# Mutating a minibinder against a Streptomyces polyisoprenoid-binding protein

The starting design was a 90-residue minibinder that lay with three strands and nearby loops against a largely β-stranded surface of its target, a polyisoprenoid-binding protein from Streptomyces.

Target sequence: MSISNDSTRVPPLAGLTGVYVIDPVHSTIGFSVRHAMITNVRGRFTAFEGLLKLDGSRPSRSEAYLSVQTGSLETGNGERDAHLTGPDFLDSSTFPLMSFRSTGCLDAGGGRFRVSGYLRIKDIELPIRLDLELGGASRDAAGNHRVGFEGSAVLRRADWGLDRNAGPAAGGALIDDKVKLILDVSAVRLNQALAA

Starting binder: MSRSDYLHGKMRARLRSGRVITADYVLAINRVVRRGHLFIMTDDPDKDQLVLKDADGEELPLRRNPSGANADLNADDLEQQIAILERQNR

Folding the sequences together gives this model.
Amino acid sequence: MSISNDSTRVPPLAGLTGVYVIDPVHSTIGFSVRHAMITNVRGRFTAFEGLLKLDGSRPSRSEAYLSVQTGSLETGNGERDAHLTGPDFLDSSTFPLMSFRSTGCLDAGGGRFRVSGYLRIKDIELPIRLDLELGGASRDAAGNHRVGFEGSAVLRRADWGLDRNAGPAAGGALIDDKVKLILDVSAVRLNQALAA
Amino acid sequence: MSRSDYLHGKMRARLRSGRVITADYVLAINRVVRRGHLFIMTDDPDKDQLVLKDADGEELPLRRNPSGANADLNADDLEQQIAILERQNR
């Protein structure tokens, strides 16, 4: 497979202008956190929706939005999942959604982007930066225009109050404050000609 | 017949000035928790101060974005917005 980054005449989002909806079937909203300094606890949210507005002529004006059902958290351990979605942590019954909205997008070259925005978890909204890379664009079998992005970010859960008050089962002192977000997003372009 | 997690199209929206504009929208629908998120895209996001009403007739909170505005919708507001948008597209 060849990489065409030796061509400087085609911007990475050229031909991709449009509004895209995130396809949750082909996307992963994941995270990783260190437990007891020896293992990684990996998890994901299985239910989410989102939107990408891509601007091929000016990639810096592109936008992203993601809304995640907090109750869809899975780490592979039912007792841990119940704790993490319970009132001492995410409190999913009170805060069913967490969300991200972008405020800026820096074209870092080579199909890479640094997306600034705000992440809301529970009642706290704070700035974060996502590092995204365009994985590709294609037409799917139904003829839809599709784009893929891989992304990551590091955040500190204490900034959103997700720390030692999480209850006795959490072993709070043994779980790292640093959380790595791991994103794999596939999105389908809306056909603007059908809007009436 | 497919169920859509997203509706999109044109909507009529009132500005704080009282003027009514046509805007593009996308409505993301979460049927499990009965919530919605409405994305509204306007021609002049810096000047277009949208005013929408919730199901109780109170002003619906809107957050600004570079293309316009967003709203989080509870179950009653989601049902109301779907009904309004369906009527406008008829």
């Amino acid at each position: 497979m060849s990489i065409s980054n030796d061509s400087t005449r085609v911007p990475p989002l050229a031909g991709l202008t449009g509004v895209y909806v995130i396809d949750p079937v082909h996307s992963t909203i994941g995270f990783s956190v260190r437990h007891a300094m020896i293992t990684n606890v990996r998890g994901r949210f299985t239910a989410f929706e989102g939107l990408l507005k891509l601007d091929g002529s000016r990639p810096s004006r592109s936008e992203a939005y993601l809304s995640v059902q907090t109750g869809s958290l899975e780490t592979g351990n039912g007792e841990r999942d119940a704790h993490l979605t319970g009132p001492d942590f995410l409190d999913s019954s009170t805060f069913p959604l967490m969300s991200f909205r972008s405020t800026g997008c820096l074209d870092a070259g080579g199909g890479r982007f640094r997306v600034s925005g705000y992440l809301r978890i529970k009642d706290i909204e704070l700035p974060i930066r996502l590092d995204l890379e365009l994985g590709g664009a294609s037409r799917d079998a139904a003829g839809n225009h599709r784009v893929g992005f891989e992304g990551s970010a590091v955040l500190r859960r204490a900034d959103w109050g997700l720390d030692r008050n999480a209850g006795p089962a959490a072993g709070g002192a043994l779980i790292d404050d640093k959380v790595k977000l791991i994103l794999d997003v596939s999105a389908v372009r809306l056909n603007q000609a059908l809007a009436a | 017949m497919s169920r859509s997690d997203y509706l999109h199209g044109k909507m009529r929206a009132r500005l704080r000035s009282g003027r009514v504009i046509t805007a593009d929208y996308v409505l993301a629908i979460n049927r499990v928790v009965r919530r919605g998120h409405l994305f509204i895209m306007t021609d002049d996001p810096d000047k277009d101060q949208l005013v929408l009403k919730d199901a109780d007739g109170e002003e619906l909170p809107l957050r600004r974005n570079p293309s316009g505005a967003n709203a989080d919708l509870n179950a009653d507001d989601l049902e109301q917005q779907i009904a309004i948008l369906e009527r406008q597209n008829r």

On the binder's first strand, Tyr6 rested against target Val21 and Glu49 and hydrogen-bonded to the backbone of Gly50, while His8 met target Leu190. Binder Val26 and Phe39 covered target Leu51, and binder Ala28 and Asn30 contacted target Glu49. A loop carrying binder Arg63, Pro66 and Ser67 faced a charged patch that included target Lys53, Glu63 and Arg101.

All structures and outcomes here were computed, not measured, with each effect judged by comparing predicted interfaces. Each candidate was made from and compared with the parent, meaning the best design up to that point.

## 1. Ser67Arg

Ser67Arg was disfavored by the calculation. The binder's serine had hydrogen-bonded to target Lys53 and Glu63, and the arginine variant had no reliable binding pose. Arginine can pair with glutamate, but here its length and the neighboring positive lysine may have counted against it.

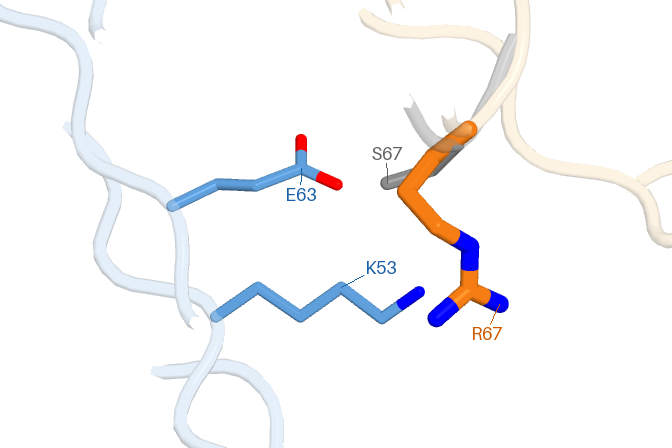
Ser67Arg overlaid on the parent's pose near target Lys53 and Glu63, with the old side chain gray, the new one orange and target residues blue. The close-ups each come from a single predicted structure, whose polar contacts are dashed; a bond that most other predictions lack is treated as absent in the text.

## 2. Arg63Lys and Ser67Arg

The combination of Arg63Lys and Ser67Arg underperformed in silico. Binder Arg63 had formed a salt bridge with target Glu125 while lying close to the like charges of Arg101 and Arg120. Lysine kept that positive charge, and the hydroxyl of binder Ser67 was again removed. The candidate could not be placed with confidence, and lysine's own effect was not isolated.

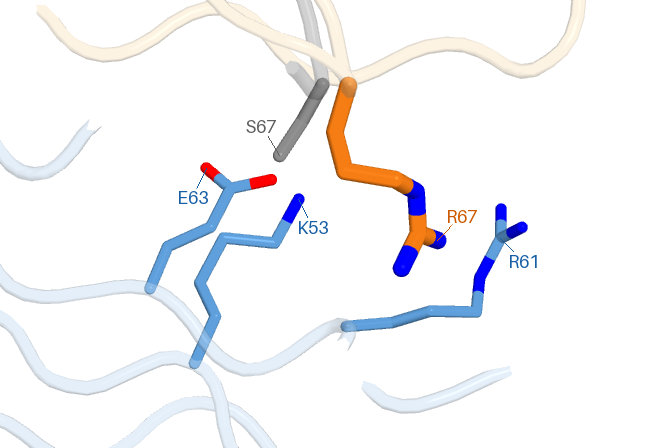
Ser67Arg with target Lys53, Arg61 and Glu63.

## 3. Arg35Val and Ser67Thr

Arg35Val with Ser67Thr was computed to be unfavorable, so the starting design remained the parent. Arg35, on the binder's third strand, had leaned on target Pro96, which a short valine might not reach. Threonine added a methyl group where serine had bonded to target Lys53 and Glu63. No dependable pose emerged, and either mutation could have been responsible.

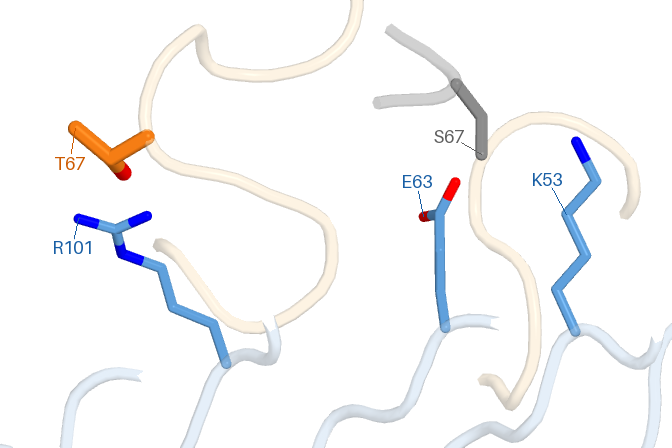
Ser67Thr overlaid on the parent's pose, with target Lys53, Glu63 and Arg101.

## 4. Ser4Lys and Asn65Ser

The calculation favored Ser4Lys with Asn65Ser, and both were carried forward. Binder position 4 made no consistent target contact before or after. In the loop, Asn65 had only grazed target Glu63, whereas serine hydrogen-bonded to it.

The binder also shifted. Its Met41 came against target Lys53, its Ala28 left target Glu49, and its Ser67 lost the hydrogen bond to Lys53. A short hydroxyl donor suits a carboxylate, making Ser65 a plausible contributor, although neither mutation was tested alone.

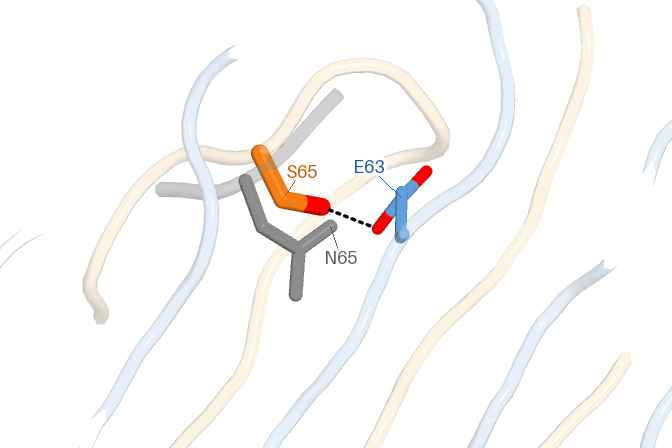
Asn65Ser with target Glu63.

## 5. His8Ser and Phe39Met

His8Ser plus Phe39Met was strongly disfavored by the calculation. In the parent's strands, His8 had touched target Leu190 and Gln192, and Phe39 had covered target Leu51. Trading both rings for a small serine and a flexible methionine probably removed useful packing surface, though the prediction gave no trustworthy pose in which to check this.

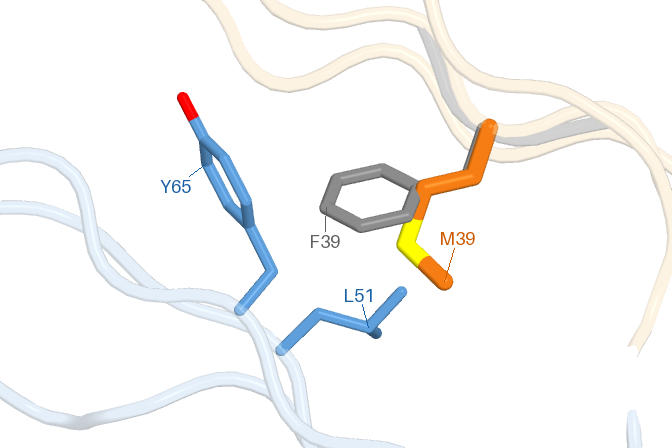
Phe39Met overlaid on the parent's pose, with target Leu51 and Tyr65.

## 6. Asn30Pro and Ser65Asp

The candidate carrying Asn30Pro and Ser65Asp underperformed by a wide margin in silico. Binder Asn30 had brushed target Glu49 and Gln69, and binder Ser65 had hydrogen-bonded to target Glu63. The new placement was uncertain, but both mutations were chemically suspect. Proline lacks the backbone NH used in strand pairing, and aspartate would put a negative charge beside the glutamate.

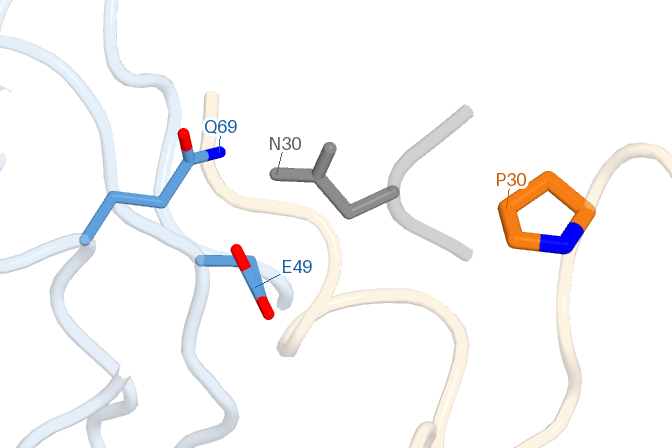
Asn30Pro overlaid on the parent's pose, with target Glu49 and Gln69.

## 7. Arg63His

Arg63His outperformed the parent in silico and was kept. The binder's arginine had pressed against target Arg101, with target Arg120 also close. Histidine preserved the packing on Arg101 and added a hydrogen bond to it. Being mostly uncharged at neutral pH, it likely eased the repulsion while still filling the site.

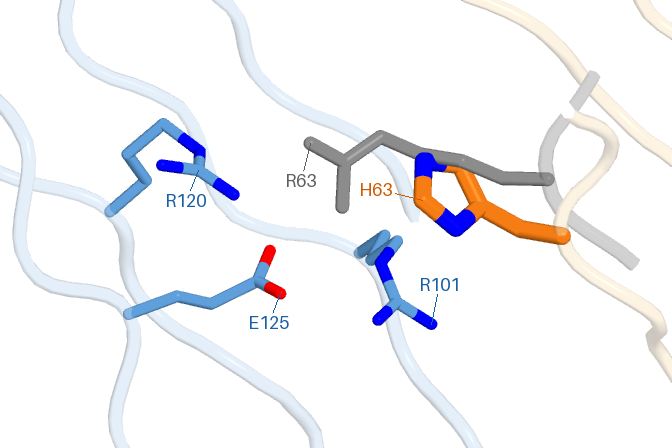
Arg63His with target Arg101, Arg120 and Glu125.

## 8. His63Tyr

His63Tyr was computed to be highly unfavorable. Histidine had both packed against and hydrogen-bonded to target Arg101, while the tyrosine variant found no convincing pose. An aromatic ring alone was apparently insufficient, and tyrosine may have been too long for this loop site.

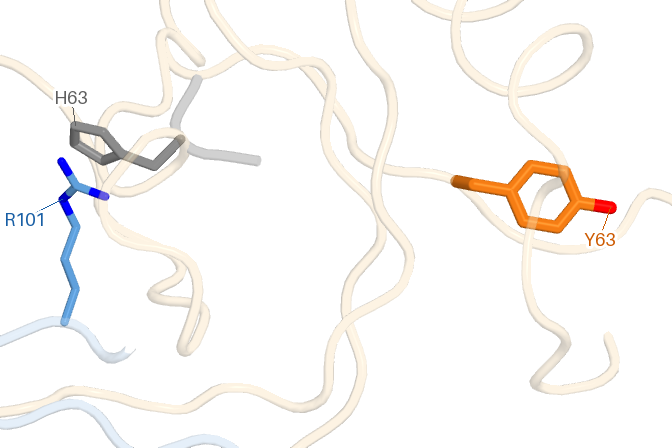
His63Tyr overlaid on the parent's pose, with target Arg101.

## 9. Pro66Leu

The calculation heavily disfavored Pro66Leu. The proline had rested on target Glu63, between binder Ser65 and Ser67, and without it the complex was not reliably predicted. Because proline restricts the backbone, it may have held both serines in position for the glutamate, a job leucine would do poorly.

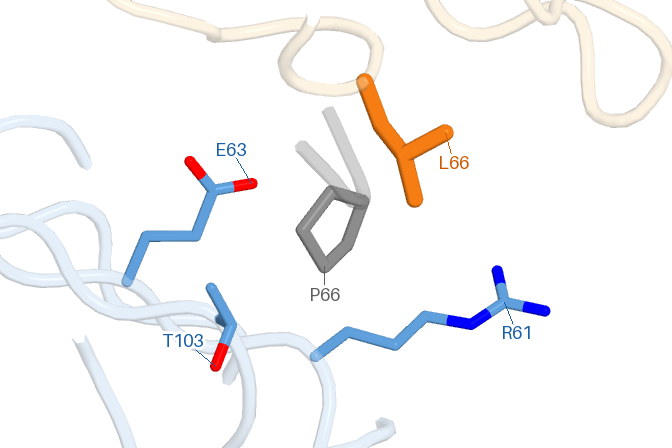
Pro66Leu overlaid on the parent's pose, with target Arg61, Glu63 and Thr103.

## 10. Val33Thr and Ser65Asn

Together, Val33Thr and Ser65Asn greatly underperformed in silico. Binder Val33 had packed against target Pro96 and Leu97, but threonine hydrogen-bonded to target Gln69 instead. Asparagine at binder position 65 bonded to target Tyr65 in place of Glu63.

As the pose moved, binder Phe39, Ser67 and Asp72 gained contacts with target Gly50, Lys53 and Leu97, respectively. Binder Tyr6 lost its bond to the Gly50 backbone, and binder Arg35 and His37 came off target Leu97 and Tyr65. The new hydrogen bonds apparently did not repay what was given up, though the cost could not be assigned to one mutation.

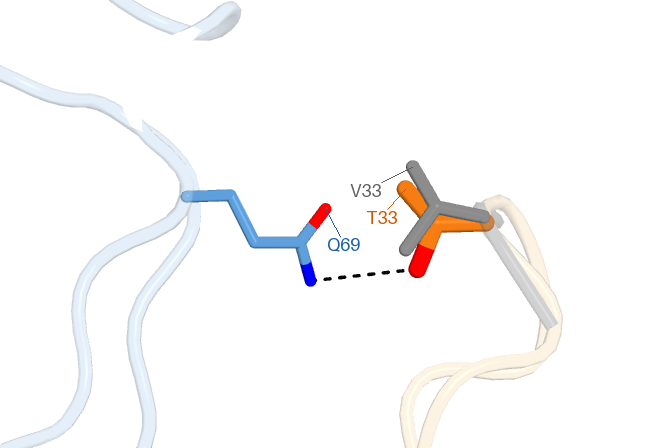
Val33Thr with target Gln69, with the parent overlaid on the new pose.

## 11. Val32Leu

Val32Leu was computed to be very unfavorable. This binder loop valine had lain against target Gln69, and the leucine variant gave no credible arrangement. Leucine is longer and branches farther from the backbone, so it may have crowded the glutamine or altered the turn.

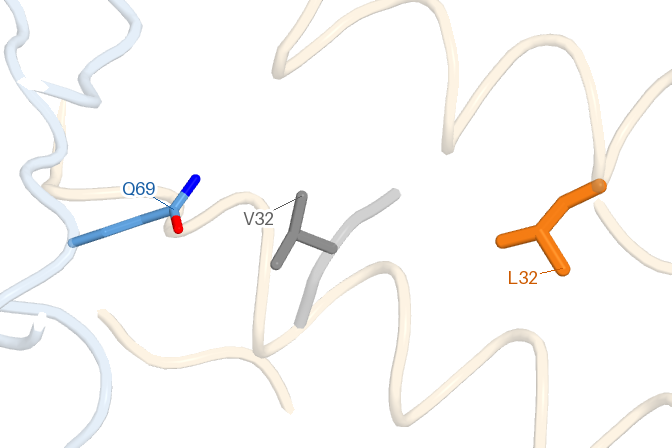
Val32Leu overlaid on the parent's pose, with target Gln69.

## 12. His37Arg

His37Arg was favored by the calculation, and this candidate became the parent. On the binder's third strand, histidine had packed against target Tyr65, whereas arginine only skimmed target Ser99. Meanwhile, binder Asn70 gained a hydrogen bond to Tyr65. Arginine's own contacts did not explain the gain, which may have come indirectly through Asn70.

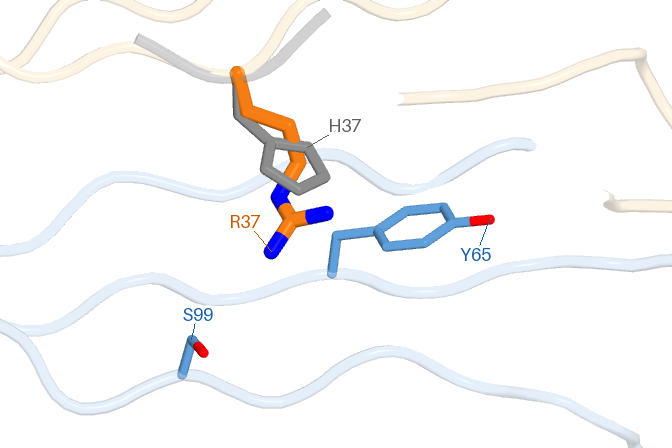
His37Arg with target Tyr65 and Ser99.

## 13. Ser67Thr

On its own, Ser67Thr was sharply disfavored by the calculation. Like serine, threonine touched target Lys53 and made both backbone and side-chain hydrogen bonds with target Glu63. It also packed against that glutamate. These contacts did not account for so large a drop, although the extra methyl group might have strained a close fit.

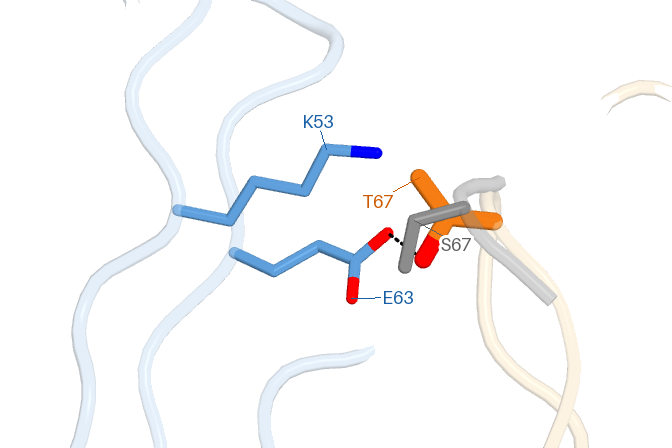
Ser67Thr with target Lys53 and Glu63.

## 14. His63Asn

His63Asn underperformed severely in silico. The parent's histidine had lain against target Arg101, and the asparagine variant had no well-defined pose. Asparagine can mimic some of histidine's hydrogen bonding, so the result suggested that the ring's shape and packing surface mattered too.

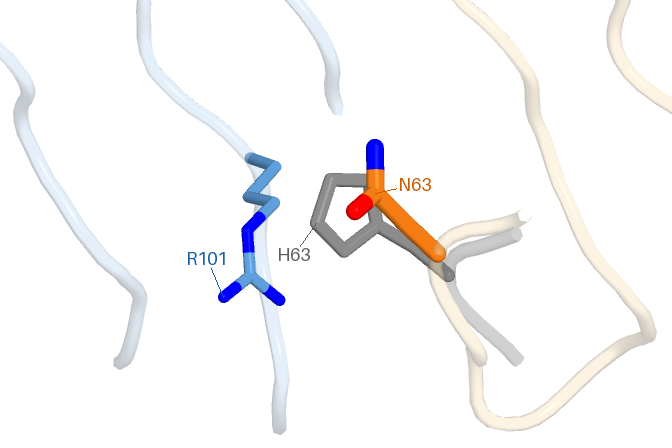
His63Asn with target Arg101.

## 15. Ala28Leu and Met41Phe

Ala28Leu with Met41Phe was computed to be favorable, and both were retained. On the binder's second strand, Ala28 had made no persistent contact, while leucine reached target Glu49 and Gly50. On the third, phenylalanine kept methionine's contacts with target Val19 and Lys53 and added Leu51.

The pose shifted, bringing binder Tyr6 onto target Leu190 and binder Val33 onto target Gln69, while Tyr6 lost its bond to the Gly50 backbone. The larger nonpolar side chains probably filled space between the two sheets, though their separate contributions were not resolved.

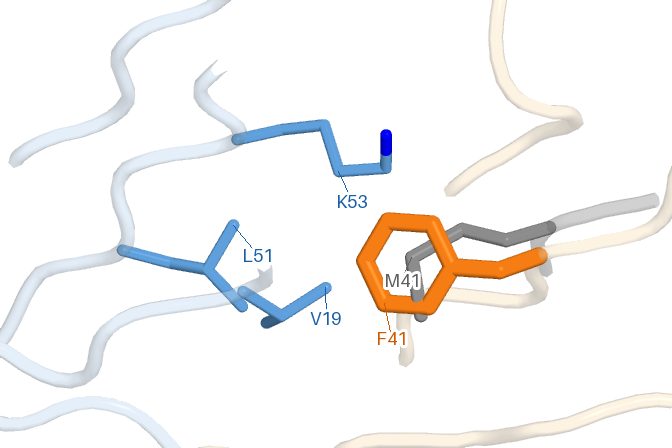
Met41Phe with target Val19, Leu51 and Lys53.

## The best design and what this target wants

Candidate 15 was the best overall and far outperformed the starting design in silico. It carried Ser4Lys, Ala28Leu, His37Arg, Met41Phe, Arg63His and Asn65Ser, and its interface was predicted with confidence.

Final binder: MSRKDYLHGKMRARLRSGRVITADYVLLINRVVRRGRLFIFTDDPDKDQLVLKDADGEELPLHRSPSGANADLNADDLEQQIAILERQNR

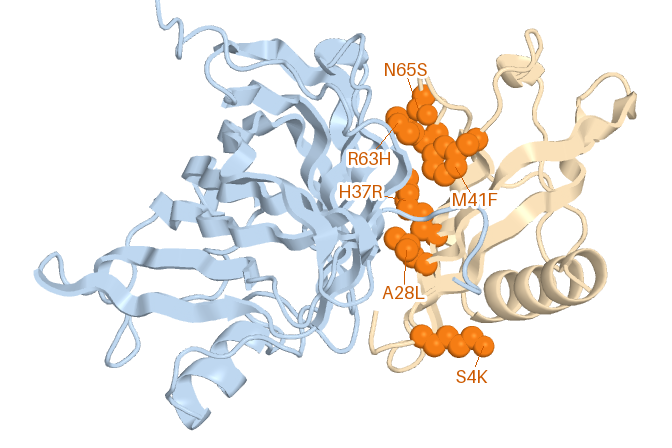
The whole final complex, with the target pale blue, the binder pale orange and side chains that differ from the start as orange spheres.

The predictions favored broad packing across target Val19, Val21, Gly50, Leu51 and Leu190, supplied by the rings and nonpolar side chains of binder Tyr6, His8, Val26, Leu28, Phe39 and Phe41. At the edge, binder Val33 met target Pro96 and Leu97, and binder Arg35 also lay on Leu97. Amides provided polar contacts, with binder Asn30 bonding to target Glu49 and Gln69, and binder Asn70 to target Tyr65 once Arg37 was present.

At the charged patch, the predictions favored compact binder residues: histidine at 63 against target Arg101, and Ser65, Pro66 and Ser67 around target Glu63. They argued against arginine, tyrosine or asparagine at binder position 63, arginine or threonine at 67, and leucine at 32 or 66. Removing the rings at 8 and 39, putting proline at 30, or replacing Val33, Arg35 or Ser65 also looked unpromising, although those mutations were tested only in pairs.